User: The target is a lipoprotein from Bacteroidota, possibly just one domain of it.

Target sequence: MSRIILLAFILVSCNAAKPQATINPQQLAEVVLGKGLQEFYNESQTHILFVQQAAAYPNQPIKFLIIEKASGKALFEKSFRPGYVKWLNNNTIEYEDLPGIARQNEGNYIKTWTIPPAAQAH

Starting nanobody, numbered sequentially along its chain: QVQLQESGGGLVQAGSSLRLACAATGSTSRIRYTGWYRQAPGKQRGMVAIISRDGNTAYADSVKGRFTISRDNAKNTVYLQMNSLKPEDTATYYCHAAVFRSVGGGLYTIDYWGQGTQVTVSS

Model: Every structure and binding change here is a computational prediction, not an experimental observation.

User: How does p.Ala58His rate as a change to the binder?

Model: Harmful, by prediction. In CDR2, Ala58 rests against target Gln27. Histidine keeps that contact and adds a hydrogen bond, but binder Tyr59 loses its backbone bond to Gln27, Met47 its backbone pairing with target Thr22, and Ile50 its contact with target Leu28. Fitting the rigid ring may cost more than new CDR3 contacts repay. The starting design remains the reference.

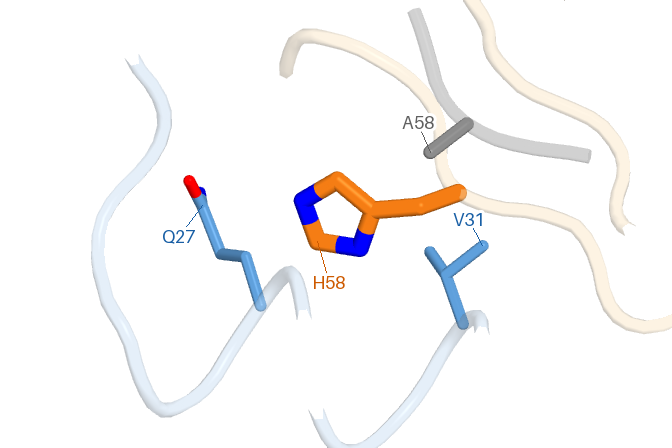
p.Ala58His near target Gln27 and Val31, with the old side chain gray, the new one orange and target residues blue. These views use one predicted model apiece and draw its polar contacts as dashes; a bond that most other predictions lack is treated as absent in the text.

User: With p.Phe100Met + p.Thr109Ser, would the binder hold on more firmly?

Model: No, it is predicted to hold about as firmly as before. In CDR3, Phe100 lies against target Glu77, which methionine only grazes. Ser109 keeps threonine's hydrogen bonds to target Lys73 and Ala74, so the ring and the methyl group both seem dispensable. The reference stays.

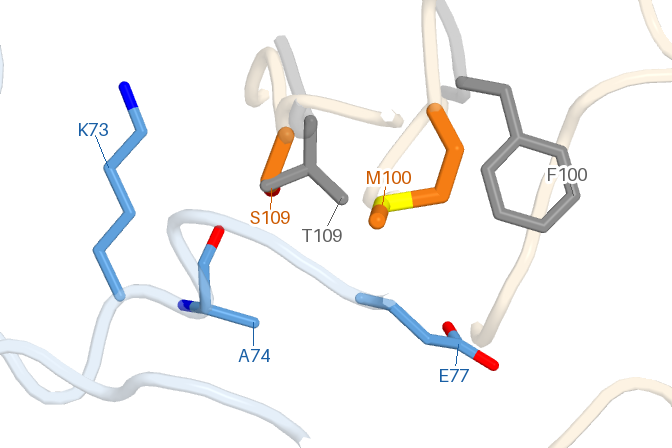
p.Phe100Met + p.Thr109Ser with target Lys73, Ala74 and Glu77.

User: If p.Arg32Val + p.Leu107Ile were the only difference from the reference, would binding stay the same?

Model: No, predicted binding falls sharply, and the mutant cannot be placed reliably on the target. Arg32 in CDR1 forms a salt bridge with target Glu77 and hydrogen-bonds to the backbone of target Val32; valine's side chain can do neither. Leu107 in CDR3 pairs its backbone with Glu77, which a branch nearer the backbone might disturb. Either substitution could be responsible, and neither is kept.

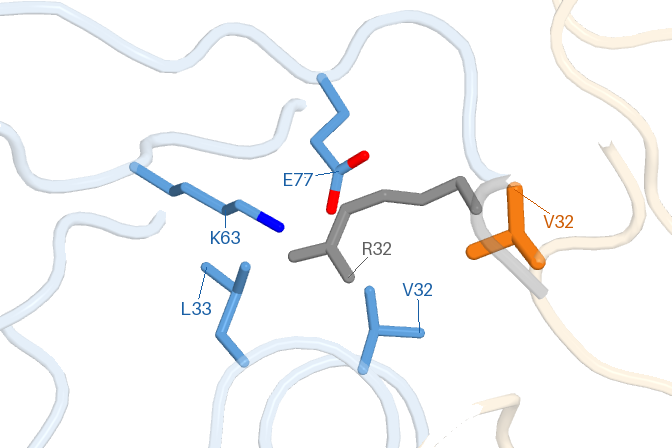
p.Arg32Val with target Val32, Leu33, Lys63 and Glu77.

User: How would you rate p.Asp54Asn + p.Phe100Lys?

Model: Neutral, most likely, in the model. Asp54 in CDR2 only brushes target Val32, and asparagine makes no lasting contact. Lys100 gives up the ring's contact with target Glu77 without forming a salt bridge, so a nearby opposite charge is no guarantee of pairing. The reference is unchanged.

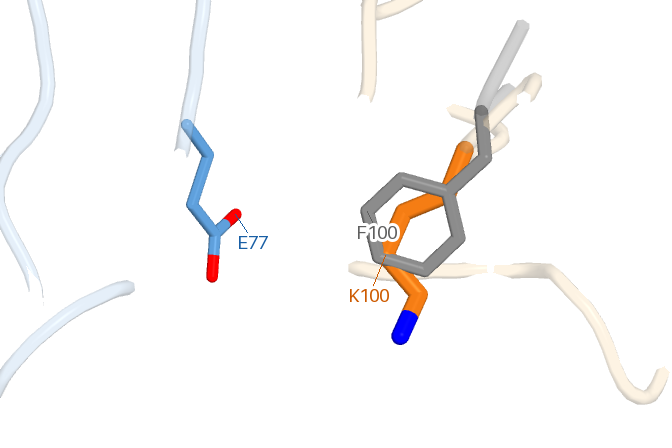
p.Phe100Lys with target Glu77.

User: Would p.Ser52Met give a firmer grip?

Model: No, the predicted grip is far weaker, with no dependable pose. Ser52 in CDR2 sits against Val31 of the target's helix and hydrogen-bonds to its backbone. Methionine lacks the hydroxyl and is probably too long for the space. It is discarded.

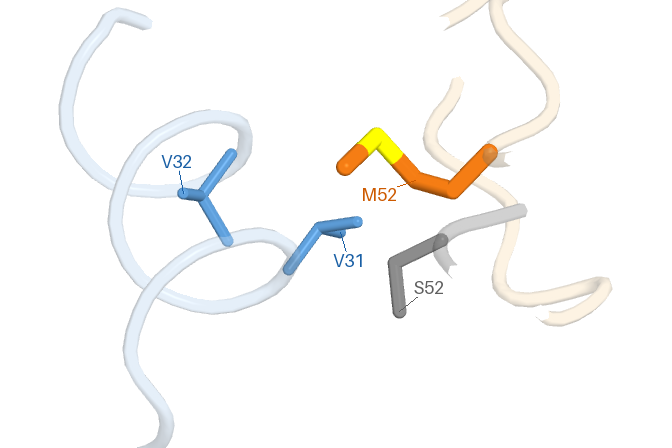
p.Ser52Met with target Val31 and Val32.

User: With p.Gly106Pro alone, would binding remain the same?

Model: No, it is predicted to decrease. Gly106 in CDR3 hardly reaches target Phe76. Proline meets target Pro116, and binder Leu107 gains contacts, but Met47 leaves target Thr22 and Ile23, and Tyr33 leaves target Val32. Proline's constrained backbone may reposition the loop unfavorably. The reference keeps glycine.

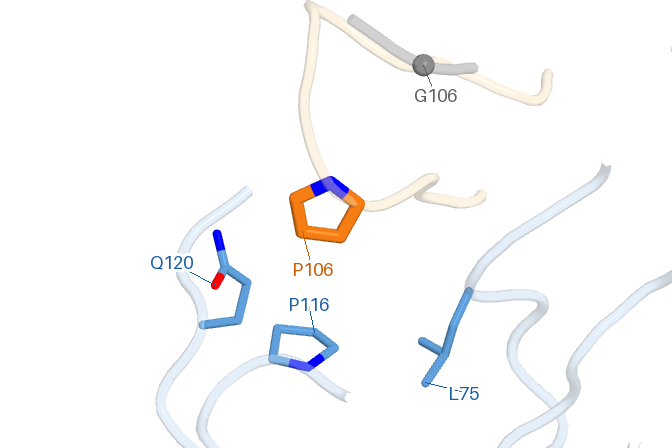
p.Gly106Pro with target Leu75, Pro116 and Gln120, the old binder overlaid on the new pose.

User: What is your rating of p.Arg32Lys + p.Tyr33Phe?

Model: Harmful, the predictions say. Phe33 covers target Leu28 and Val32 as tyrosine does. Lys32 retains the salt bridge to target Glu77, but loses arginine's contact and backbone hydrogen bond with Val32. That suggests charge alone is not enough here, though the missing tyrosine hydroxyl could also matter. Neither is adopted.

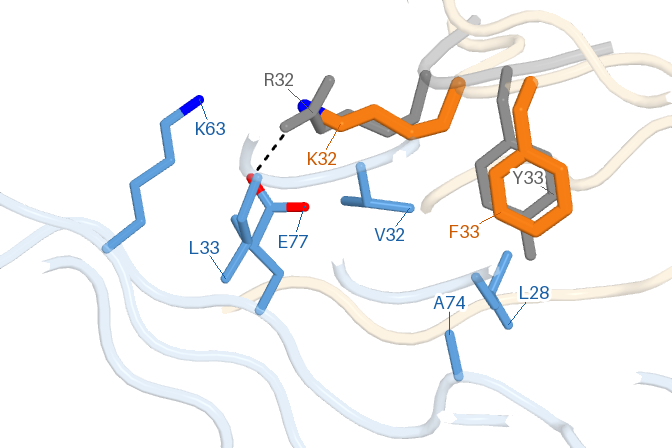
p.Arg32Lys + p.Tyr33Phe with target Leu28, Val32, Leu33, Lys63, Ala74 and Glu77.

User: Would the binder hold more tightly with p.Arg101Gln + p.Gly105Ile?

Model: No, predicted binding is about the same. Neither residue at CDR3 position 101 makes a stable contact. Ile105 trades glycine's backbone bond to target Lys78 for contact with target Trp113, while binder Leu107 switches its backbone pairing from target Glu77 to Leu75. The loop seems to have comparable ways of settling. The reference stands.

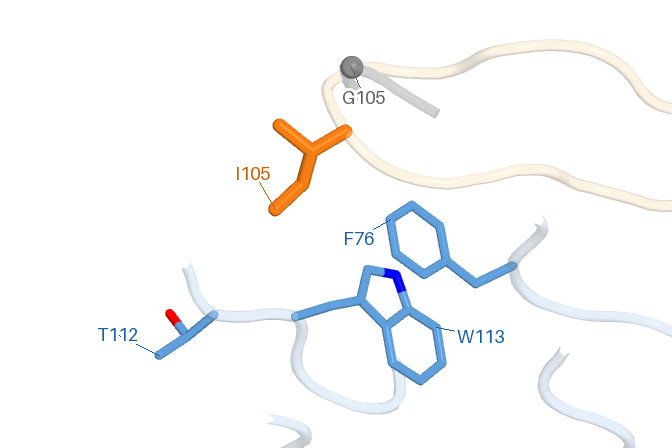
p.Gly105Ile with target Phe76, Thr112 and Trp113, the old binder overlaid on the new pose.

User: If only p.Ile110Val is introduced, does binding stay the same?

Model: Yes, by prediction. Ile110 in CDR3 just skims target Lys73, and the shorter valine has no consistent contact, so there is little to lose. Isoleucine stays.

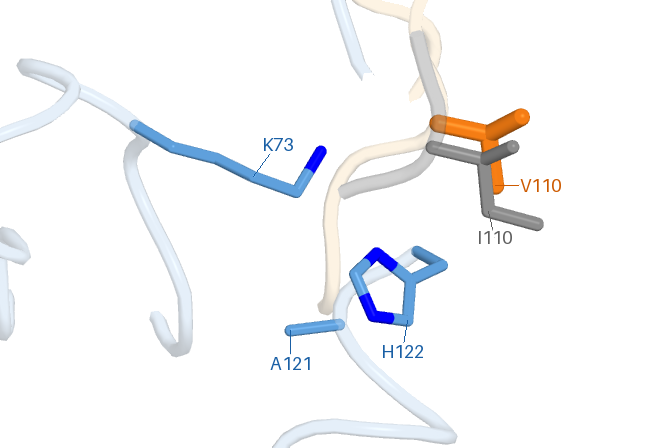
p.Ile110Val with target Lys73, Ala121 and His122.

User: How does p.Tyr108Val rate?

Model: Beneficial, most likely, according to the model. Tyr108 in CDR3 lies against target Phe76 and Trp113 and hydrogen-bonds to the latter, whereas valine holds no contact. However, binder Gly105 now bonds to that tryptophan, and Phe100 reaches target Val32 and Ala74, while Met47 and Tyr33 lose contacts. The contacts alone don't explain the gain; perhaps removing the ring lets the loop settle better. This mutant becomes the reference.

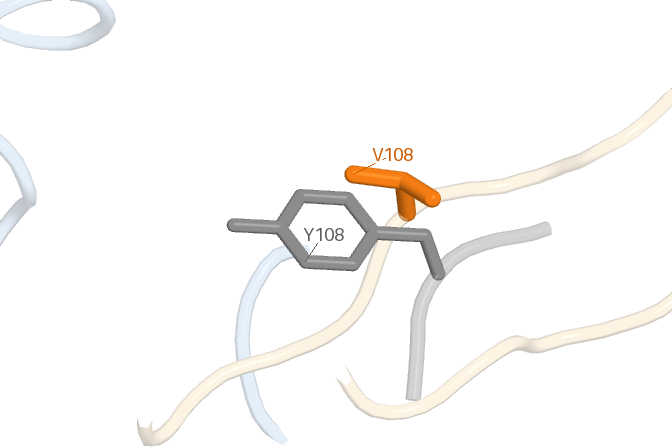
p.Tyr108Val, the old binder overlaid on the new pose, with no target residue close enough to draw.

User: Would adding p.Ala58Gln + p.Gly106Ala make the hold firmer?

Model: Yes, it is predicted to be firmer. In this reference, Ala58 scarcely touches the target's helix. Gln58 hydrogen-bonds to target Gln27 and Glu30 and lies against Val31, its flexibility perhaps suiting the site better than histidine's ring. Ala106 turns glycine's glancing contacts into contact with target Pro116, without proline's constraint. Binder His96 and Trp113 also engage target Ala21 and Pro19, respectively. The credit cannot be divided, and both substitutions enter the reference.

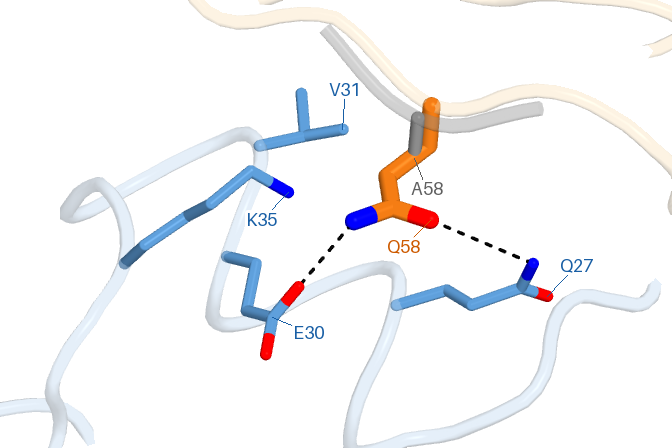
p.Ala58Gln with target Gln27, Glu30, Val31 and Lys35.

User: With p.Ser52Tyr + p.Gln58Ser as the only difference, would binding be unchanged?

Model: No, predicted binding drops steeply, and no trustworthy pose emerges. Tyrosine probably crowds target Val31, where Ser52 makes its hydrogen bond, echoing the methionine result. Ser58 is also likely too short to replace glutamine's bonds to target Gln27 and Glu30, so the blame may be shared. Both are dropped.

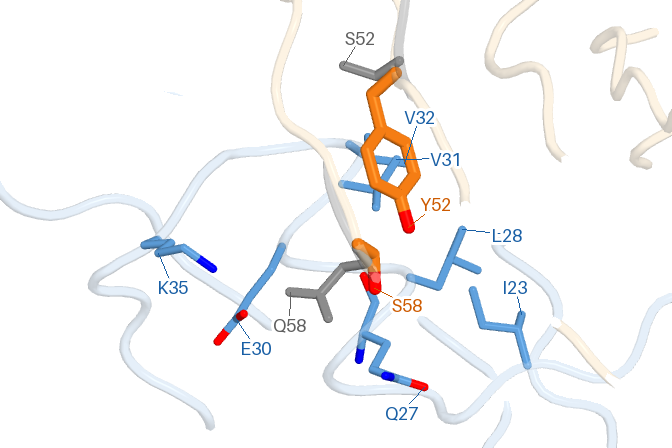
p.Ser52Tyr + p.Gln58Ser overlaid on the earlier design's pose, with target Ile23, Gln27, Leu28, Glu30, Val31, Val32 and Lys35.

User: How would you rate p.Asp111Trp?

Model: Very harmful, by prediction. Asp111 in CDR3 forms a salt bridge with target Lys73. Tryptophan lies against Lys73 and target Pro19 but cannot pair charges, and binder Arg45 and His96 lose their contacts with Pro19 and Ala21. Lost charge and added bulk plausibly both hurt. Aspartate stays.

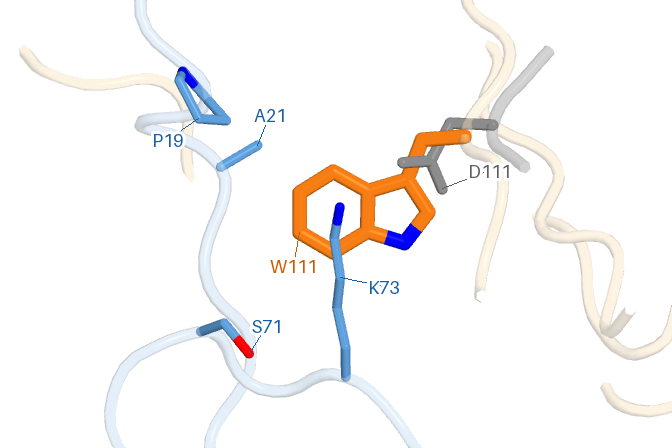
p.Asp111Trp with target Pro19, Ala21, Ser71 and Lys73.

User: Would p.Gly105Asp + p.Leu107Ala strengthen the hold?

Model: No, the predicted hold is weaker. Asp105 loses glycine's backbone bond to target Trp113 and only brushes it and Phe76. Ala107 keeps the backbone pairing with target Leu75 but loses leucine's side-chain contacts with Ala74, Leu75 and Phe76. Uncovering this hydrophobic stretch and placing a charge beside it could each contribute. The reference holds.

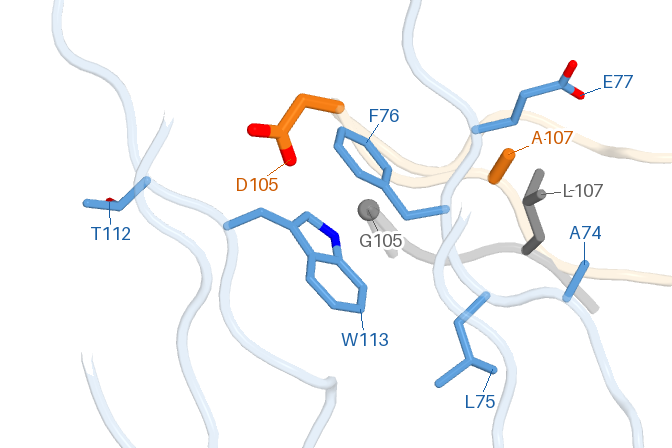
p.Gly105Asp + p.Leu107Ala with target Ala74, Leu75, Phe76, Glu77, Thr112 and Trp113.

User: If p.Ser52Asn + p.Val108Glu were the only change, would binding remain the same?

Model: No, it is predicted to increase. Asn52, compact and polar, preserves serine's contact and backbone hydrogen bond with target Val31. Glu108, like valine, has no settled partner and may simply suit an exposed position. Binder Arg32 and Gln58 actually lose hydrogen bonds, to target Val32 and Gln27, so the contacts don't account for the gain. Both substitutions are kept.

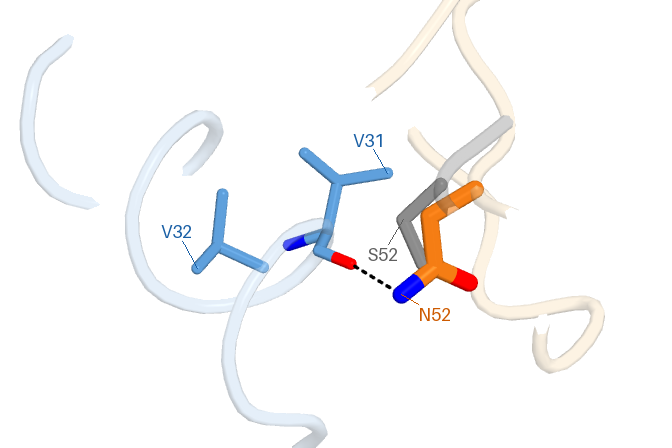
p.Ser52Asn with target Val31 and Val32.

User: Which design is best overall?

Model: That mutant, carrying p.Ser52Asn + p.Ala58Gln + p.Gly106Ala + p.Tyr108Glu relative to the start. Its predicted binding is far better than the starting design's, and its interface is modelled with confidence.

Final sequence: QVQLQESGGGLVQAGSSLRLACAATGSTSRIRYTGWYRQAPGKQRGMVAIINRDGNTQYADSVKGRFTISRDNAKNTVYLQMNSLKPEDTATYYCHAAVFRSVGGALETIDYWGQGTQVTVSS

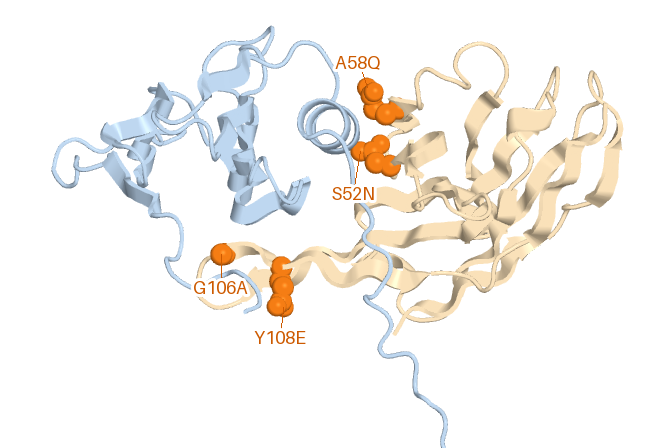
The final complex, with the target pale blue, the binder pale orange and side chains that differ from the start as orange spheres.

User: What does this target want from a binder?

Model: Along the target's helix, the predictions favor a compact hydrogen-bonding residue at binder position 52 against Val31, supported by Tyr33, Ile50 and Asn56, and a flexible glutamine at 58 reaching Gln27 and Glu30. Arginine at 32 appears best, touching target Val32 while pairing with Glu77.

In CDR3, they favor leucine at 107 over target Ala74 to Phe76, glycine at 105 bonding to target Trp113, and alanine at 106 against target Pro116. Position 108 does better with valine or glutamate than with tyrosine. Aspartate at 111 seems worth keeping, although its salt bridge is not among the final design's contacts. Binder Tyr37, Arg45, His96 and Trp113 hold the target's loop from Pro19 to Thr22, while positions 54, 100, 101, 109 and 110 tolerate the substitutions tried.

The predictions disfavor bulky side chains at 52, histidine at 58, proline at 106 and tryptophan at 111 and, less certainly because they come paired with other changes, replacing Arg32 or shrinking Leu107.